Designing a minibinder against Csm2

The site on this target poses a problem of mixed chemistry: its helices expose tyrosine rings and small nonpolar groups among charged side chains, so a binder must cover the former while accommodating the latter. The target is the CRISPR system Cms protein Csm2 from Oribacterium sp. oral taxon 078, and the binder has 64 residues.

Target sequence: MADMKMNNGEKNYRKNPEQNSYGRTGQQEVHRNIDVKNYVDEAEKVIKALIERKSKKNMISTSKLRNLLSMSSDIYNEILMEKGSSLSKTIEAKICYMRVRFYYEAGREESVKAFLNEADAFEQIKKIEGSREKFFFFHHYLESLVAFHRYYVEKND

Starting binder: SEDEEQVEELREKLAEVLAEYEAGLDLKEAYKKLADIAEEYIDNEDAIEYLKEFLEEFEEEIEQ

A model of the two together, with the target as the first chain:
């Protein structure tokens, strides 16, 4: 009694890991090699690339972007109350939860998906791997993205 | 429909993660599995909404 509609037949490929991350939209996956020396420049490039897509309605809204930053900021503040270079298990779980929430927001909103893909954000989050320093780096990258969005997108409202 | 089949698949995967957590899987590993599941279903809005509902219930349970 489980069949209610006929809208299937396509097989899911598991041969190409890159297609598992965003391949269904047909967009080119963006990969960024971001470090402490270039992350501000890379953040600016992300925002400019999104503007160049010529679809202002597909630009992530200020409220959605601030929501993403808020999740990271909450974790950042909790980390400041911890000691050491390693993150506690509780904080690592919260970072994984943030990744789930980012996937959720991307799945609900094409503009959020486009933003996170252009920023290569999921790979940057995966690179944290329990490192306090790498989480701080990711957080500052996200702050830079917000700053350039404010500068280039909100200014040109 | 394919969307409904995917939601049913998602439900089974989420139930498995919950069962593993109740059996002793630590929270970080549970959320890591949930993130991998979310990535798999990112293009199915009904599945993503179901995942959100699951996450809200899951968070309430672990806070106890």
């Amino acid at each position: 009694m489980a069949d209610m509609k006929m809208n299937n037949g396509e097989k899911n490929y598991r041969k190409n890991p890159e297609q598992n991350s965003y391949g269904r939209t047909g967009q080119q996956e963006v990969h960024r090699n971001i470090d402490v020396k270039n992350y501000v420049d890379e953040a600016e490039k992300v925002i400019k690339a999104l503007i160049e897509r010529k679809s202002k309605k597909n630009m992530i809204s200020t409220s959605k972007l601030r929501n993403l930053l808020s999740m990271s900021s909450d974790i950042y503040n909790e980390i400041l109350m911890e000691k050491g270079s390693s993150l506690s298990k509780t904080i690592e779980a919260k970072i994984c939860y943030m990744r789930v929430r980012f996937y959720y927001e991307a799945g609900r909103e094409e503009s959020v998906k486009a933003f996170l893909n252009e920023a290569d954000a999921f790979e940057q989050i995966k690179k944290i791997e329990g490192s306090r320093e790498k989480f701080f780096f990711f957080h500052h990258y996200l702050e830079s993205l917000v700053a350039f969005h404010r500068y280039y997108v909100e200014k040109n409202d | 429909s394919e969307d409904e089949e995917q939601v049913e698949e998602l439900r089974e995967k989420l139930a498995e993660v919950l069962a593993e957590y109740e059996a002793g899987l630590d929270l970080k590993e549970a959320y890591k599995k949930l993130a991998d599941i979310a990535e798999e279903y990112i293009d199915n809005e009904d599945a993503i909404e179901y995942l959100k509902e699951f996450l809200e219930e899951f968070e309430e349970e672990i806070e106890q």

All structures and binding effects described here are computed, and none comes from a laboratory experiment.

At the start, binder helix 2 lies along the target from Glu92 to Tyr103, the following loop reaches target Ala106 and Lys113, and helix 3 meets target Tyr97, Val100 and Tyr104. Each mutant is made from, and compared with, the working design, meaning the best binder so far. Mutations are always in the binder.

1. Is Asp43→Ser predicted to bind tighter, looser or the same? Looser. The loop aspartate forms salt bridges with target Arg24 and Lys113, whereas the serine mutant has no reliable placement on the target. Serine may be too short to keep a polar contact with these side chains.

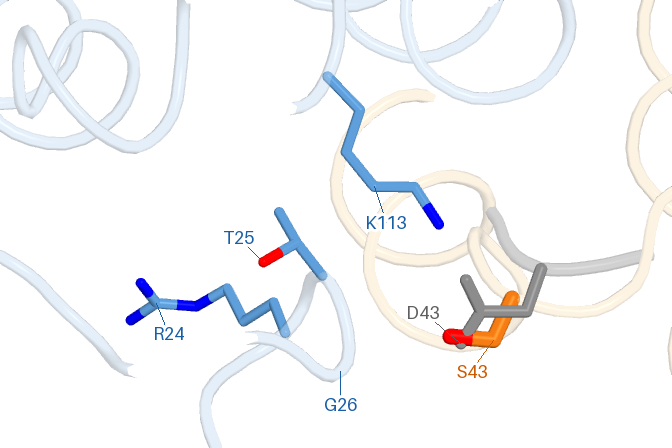
Asp43→Ser near target Arg24 and Lys113, with the old side chain in gray, the new in orange and target residues in blue. Only one of the repeated predictions is pictured each time, with dashes for its possible hydrogen bonds; the text follows the consensus of the predictions, so the two can differ.

2. Which way does Glu49→Met/Glu59→Asp shift predicted affinity? Downward. In helix 3, Glu49 pairs with target Arg108, and Glu59 rests against target Tyr97 and hydrogen-bonds to it. The mutant cannot be placed with confidence. Methionine removes a charge and aspartate shortens the reach, and either could be responsible.

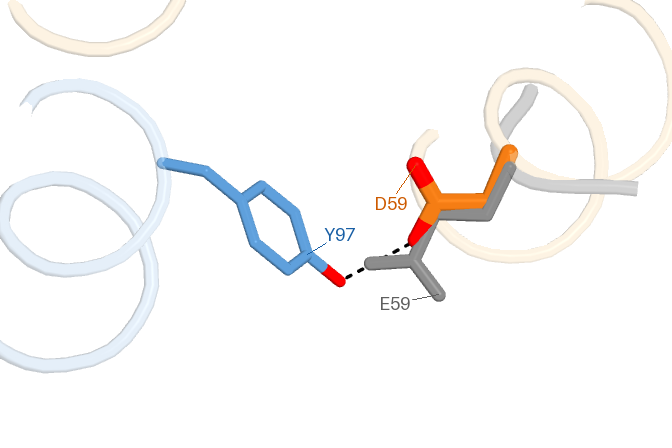
Glu59→Asp beside target Tyr97.

3. Does Ala35→Glu/Leu55→Met make the binder bind better? No, it is expected to bind worse. Ala35 in helix 2 sits against target Arg99 and Val100, and Leu55 in helix 3 covers target Tyr97 and Val100. The mutant's position is uncertain. Glutamate may crowd a snug spot, but its effect cannot be separated from methionine's.

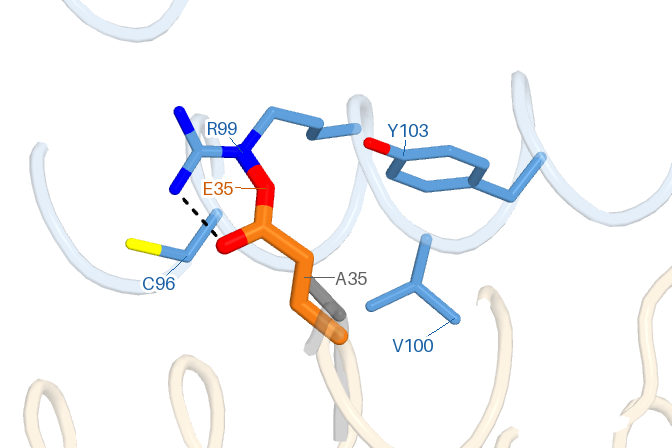
Ala35→Glu with target Cys96, Arg99, Val100 and Tyr103.

4. Is there any binding penalty from Ala35→Pro? Yes, a large one is predicted. Alanine's fit against target Arg99 and Val100 gives way to no dependable binding arrangement. Proline lacks the backbone NH that a helix needs, so it probably distorts helix 2 in the middle of the interface.

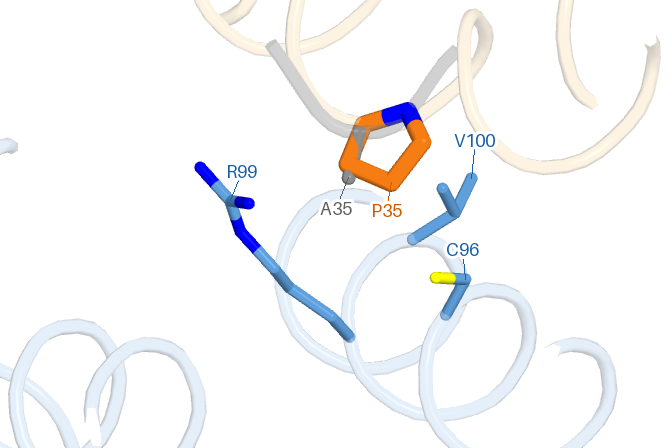
Ala35→Pro near target Cys96, Arg99 and Val100.

5. Is binding enhanced by Glu39→Asp? No, modelled binding is diminished. Glu39 in helix 2 lies against target Tyr103, hydrogen-bonds to it and forms a salt bridge with target Lys126. The mutant has no well-defined placement. Since aspartate keeps the charge but is one carbon shorter, reach seems to matter here.

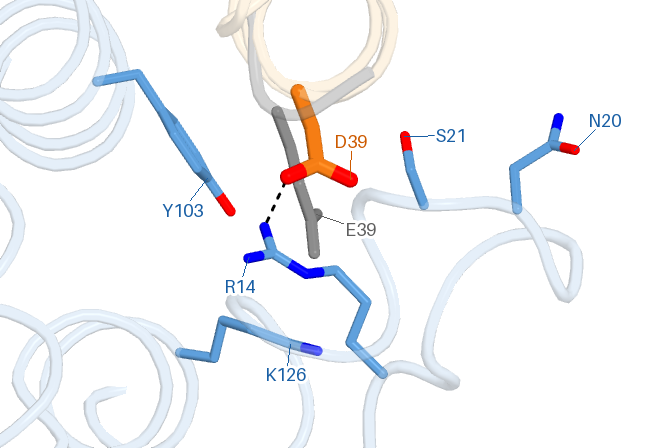
Glu39→Asp with target Tyr103 and Lys126.

6. How would binding shift if the binder took on Lys32→Phe? It is predicted to weaken. Lys32 in helix 2 only grazes target Cys96 and Arg99, and the phenylalanine mutant cannot be positioned reliably. Such faint contacts do little to explain the loss, though a rigid ring may fit this edge poorly.

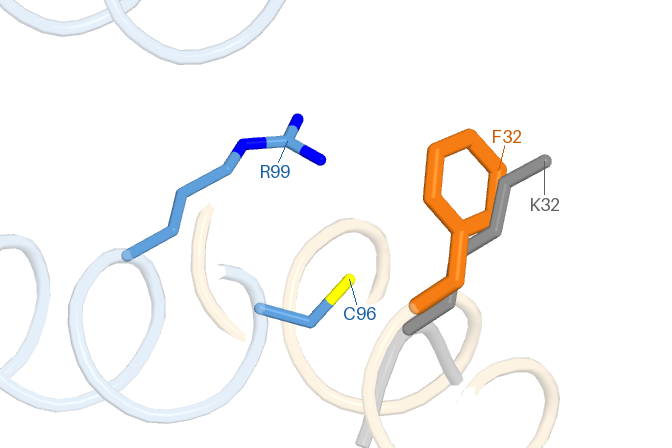
Lys32→Phe near target Cys96 and Arg99.

7. What is the verdict on Ile42→Val: tighter, looser or the same? Much tighter, by prediction. Both loop residues nestle against target Tyr103 and Ala106, so the contacts do not explain the gain. Shedding one carbon may let the loop seat more comfortably. This mutant becomes the working design.

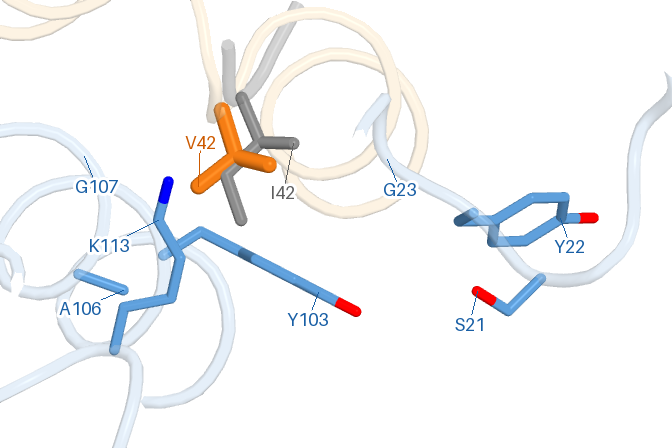
Ile42→Val with target Tyr103, Ala106 and Gly107.

8. In which direction does Asp43→Asn move affinity? In neither; computed affinity is about unchanged. The salt bridge with target Lys113 becomes a hydrogen bond to the same residue. A neutral polar group of aspartate's size apparently suffices in this setting, but the working design keeps Asp43.

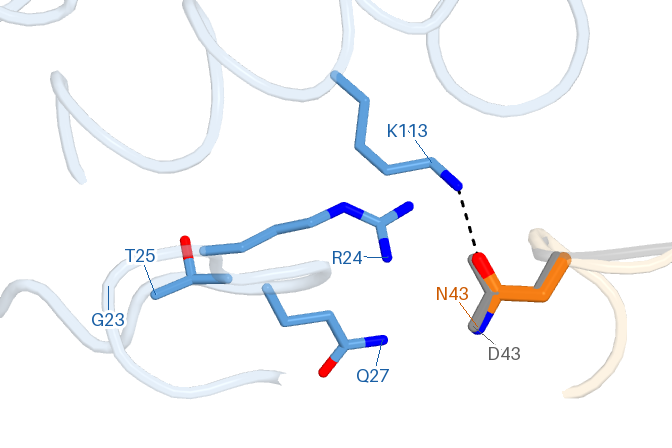
Asp43→Asn near target Arg24 and Lys113.

9. Does Asp43→Trp improve binding? No, the prediction is far worse. Aspartate pairs with target Lys113, while the tryptophan mutant finds no convincing position. A bulky ring probably cannot replace the small polar group that meets the lysine.

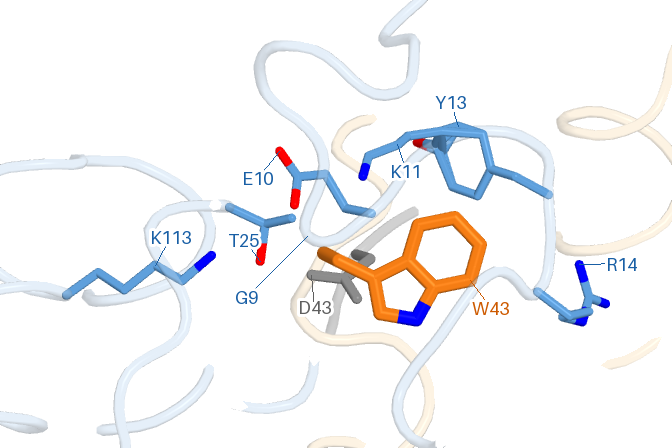
Asp43→Trp with target Arg14, Thr25 and Lys113.

10. Does Gln6→Glu/Glu45→Lys carry a binding penalty? None; it brings a predicted bonus. Position 6 in helix 1 has no lasting target contact before or after. Glu45 in helix 3 brushes target Gly107, and lysine brushes both Gly107 and Arg108. These contacts leave the gain unexplained, and neither mutation can be credited alone. Both enter the working design.

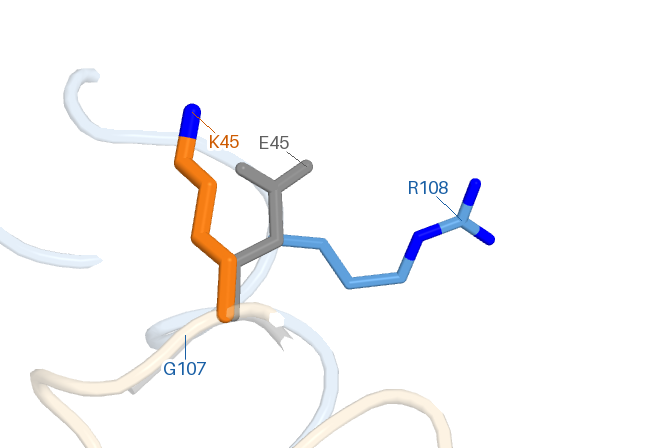
Glu45→Lys near target Gly107 and Arg108.

11. Is binding enhanced by Asp43→Trp in this updated design? No, it is predicted to be greatly diminished. This time tryptophan lies against target Lys113, but the salt bridge is gone. Simply touching the lysine appears to be a poor substitute for a polar bond to it.

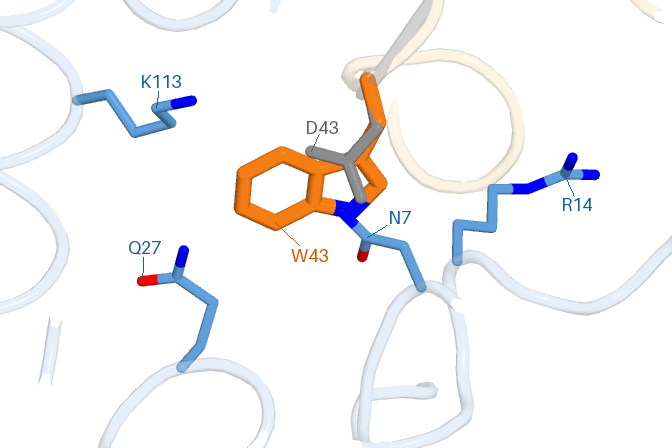
Asp43→Trp near target Lys113, with the old binder laid onto the new pose.

12. What would Glu39→Ile do to binding? It is expected to weaken it sharply. Isoleucine can supply neither the hydrogen bond to target Tyr103 nor the salt bridge to target Lys126, and the mutant's placement is unreliable. Together with the aspartate result, this suggests that the position needs both length and an acidic tip.

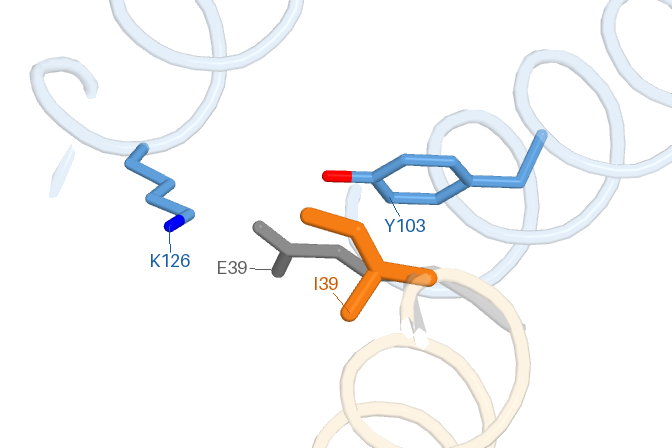
Glu39→Ile near target Tyr103 and Lys126, with the mutant laid onto the earlier design's pose.

13. Does Ile48→Trp/Lys52→Leu bind tighter, looser or the same? Far looser, as modelled. In helix 3, Ile48 touches target Tyr104 and Gly107, while Lys52 lies against Tyr104 and hydrogen-bonds to it, close to the like charge of target Arg108. No trustworthy complex emerges for the mutant. Tryptophan may be too bulky, although leucine could share the blame.

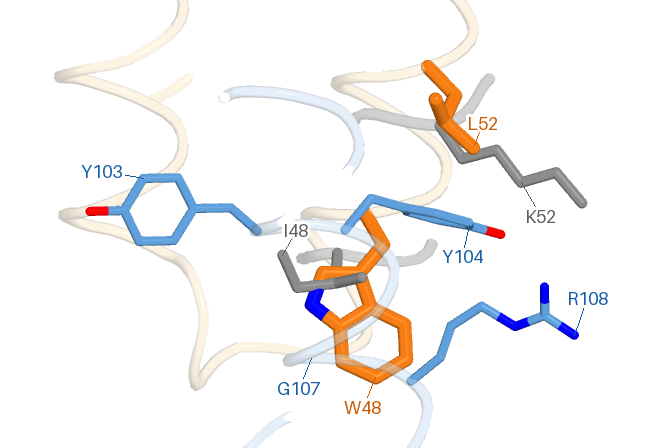
Ile48→Trp/Lys52→Leu with target Tyr104, Gly107 and Arg108.

14. Which way does Lys13→Glu/Asp43→Asn push affinity? Downward, according to the prediction. Position 13 in helix 1 makes no steady contact either way. Asn43 again trades the salt bridge with target Lys113 for a hydrogen bond, and the binder shifts on the target. Asparagine alone was neutral earlier, so the cause may be Glu13, the combination or the changed background.

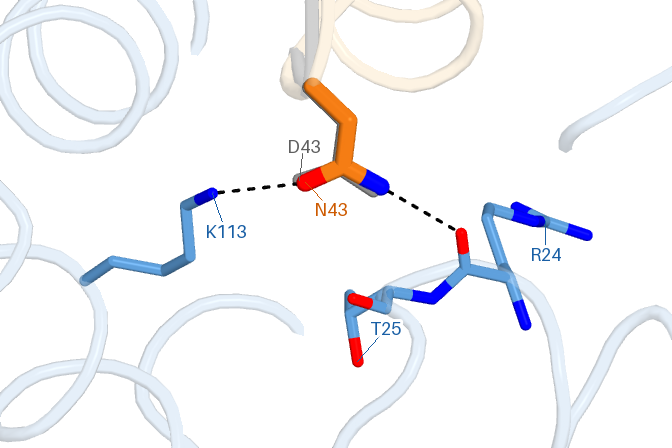
Asp43→Asn near target Arg24 and Lys113, with the old binder laid onto the new pose.

15. Does Lys52→His/Leu55→Tyr make the binder bind better? No, predicted binding stays about the same. Histidine remains against target Tyr104, losing the hydrogen bond but also the like-charge encounter with target Arg108. Where Leu55 touches only target Val100, tyrosine also reaches Tyr97, Arg101 and Tyr104. Gains and losses may cancel, and neither mutation is kept.

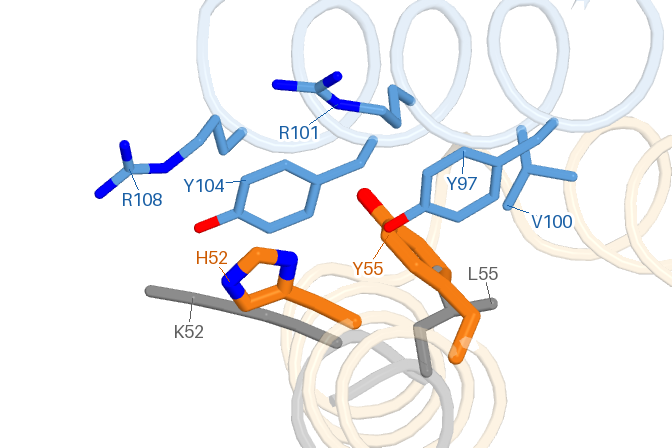
Lys52→His/Leu55→Tyr with target Tyr97, Val100, Arg101, Tyr104 and Arg108.

16. Any binding penalty from Leu34→Ile/Ile48→Met? None; binding is computed to improve. In helix 2, isoleucine settles against target Val100, which leucine only skims. Met48 keeps contact with target Tyr104 but gives up Gly107, and binder Asp43 regains its salt bridge with target Arg24. Closer nonpolar packing may help, though the two mutations are not tested apart. Both are carried forward.

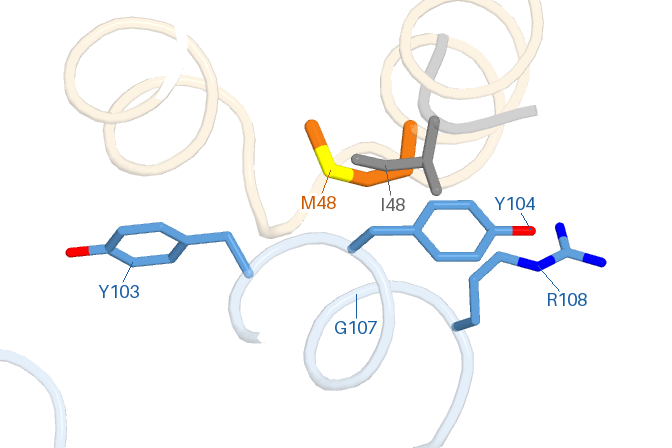
Ile48→Met with target Tyr103, Tyr104, Gly107 and Arg108.

17. Is binding enhanced by Ala35→Val/Asp43→Asn? No, a steep decline is predicted. Val35 adds target Tyr103 to alanine's contacts, while Asn43 replaces two salt bridges, to target Arg24 and Lys113, with a hydrogen bond to Lys113. The binder shifts: its Asp36 loses target Arg99, and its Glu39 loses the bonds to target Tyr103 and Lys126. Valine may wedge helix 2 out of place, but asparagine could also contribute.

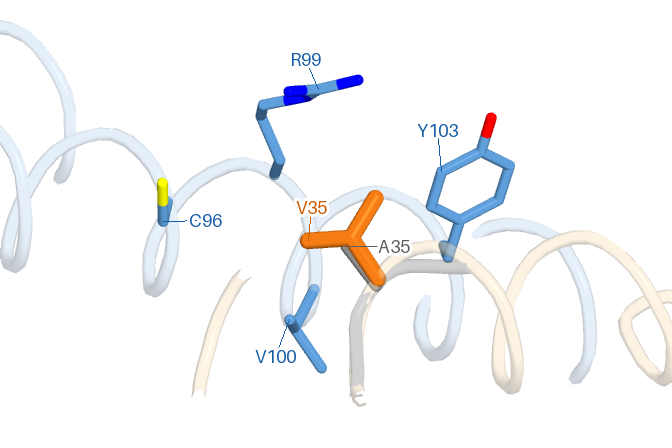
Ala35→Val with target Arg99, Val100 and Tyr103, with the old binder laid onto the new pose.

18. How would binding respond to Lys52→Gly? It is predicted to strengthen. By now lysine rests on target Tyr104 without a hydrogen bond, and glycine hardly meets that ring. Binder Met48 gains contact with target Gly107, so removing the side chain may let helix 3 settle better, despite glycine's usual cost to helix stability. Gly52 joins the working design.

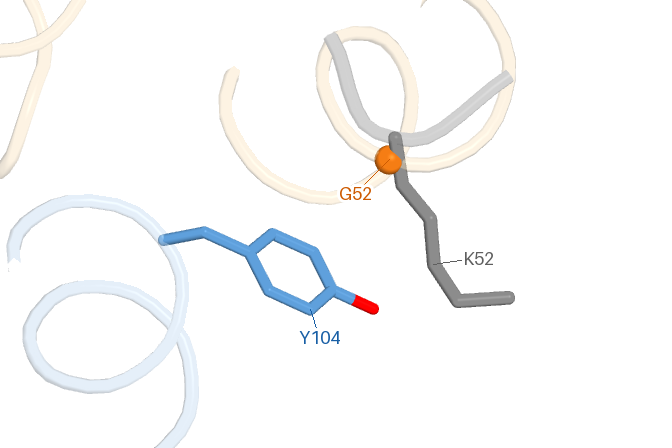
Lys52→Gly beside target Tyr104.

19. Is Met48→Gln/Gly52→Ile tighter, looser or the same? Much looser, in the computed complex. Met48 lies against target Gly107 and Gly52 leaves room beside target Tyr104, whereas the mutant has no reliable position. Glutamine makes a nonpolar contact polar and isoleucine puts branched bulk into that room; either might do the damage.

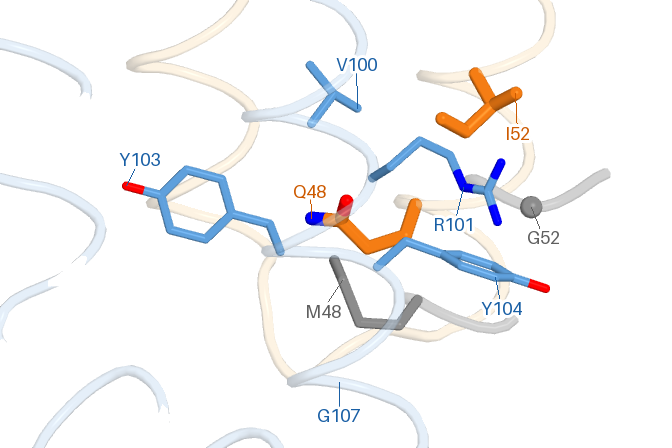
Met48→Gln/Gly52→Ile with target Tyr103, Tyr104 and Gly107.

The best design overall is mutant 18, which carries Gln6→Glu/Leu34→Ile/Ile42→Val/Glu45→Lys/Ile48→Met/Lys52→Gly. It is predicted to bind far better than the starting binder, with a confidently modelled interface.

Final binder: SEDEEEVEELREKLAEVLAEYEAGLDLKEAYKKIADIAEEYVDNKDAMEYLGEFLEEFEEEIEQ

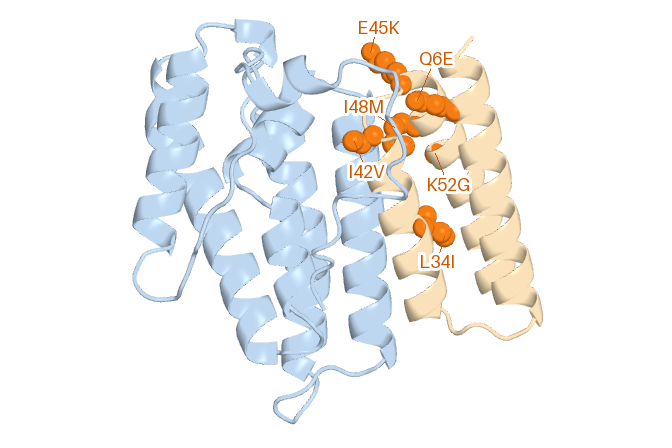
The whole final complex, with the target in pale blue, the binder in pale orange and side chains that differ from the start as orange spheres.

For this target, the predictions favor a close-fitting nonpolar face supported by acidic side chains. Binder Leu27, Lys28 and Tyr31 cover the patch around target Ala93, with Lys28 pairing with target Glu92, though none of the three is varied. Binder Ile34, Ala35 and Leu55 surround target Val100, and binder Ala38 and Val42 meet target Tyr103. Valine is strongly preferred to isoleucine at binder position 42, and the best design pairs a flexible methionine at 48 with glycine at 52.

Among the polar positions, the predictions favor a full-length glutamate at binder position 39, reaching target Arg99, Tyr103 and Lys126, and an aspartate at 43 for target Lys113, with asparagine tolerated only as a lone mutation. Binder Asp36 and Glu59 complete the network with target Arg99 and Tyr97. The changes to avoid are proline at binder position 35, phenylalanine at 32, a shorter or nonpolar side chain at 39, and serine or tryptophan at 43. Larger residues at 35, tryptophan or glutamine at 48, and leucine or isoleucine at 52 also look unfavorable, although that evidence comes only from double mutants.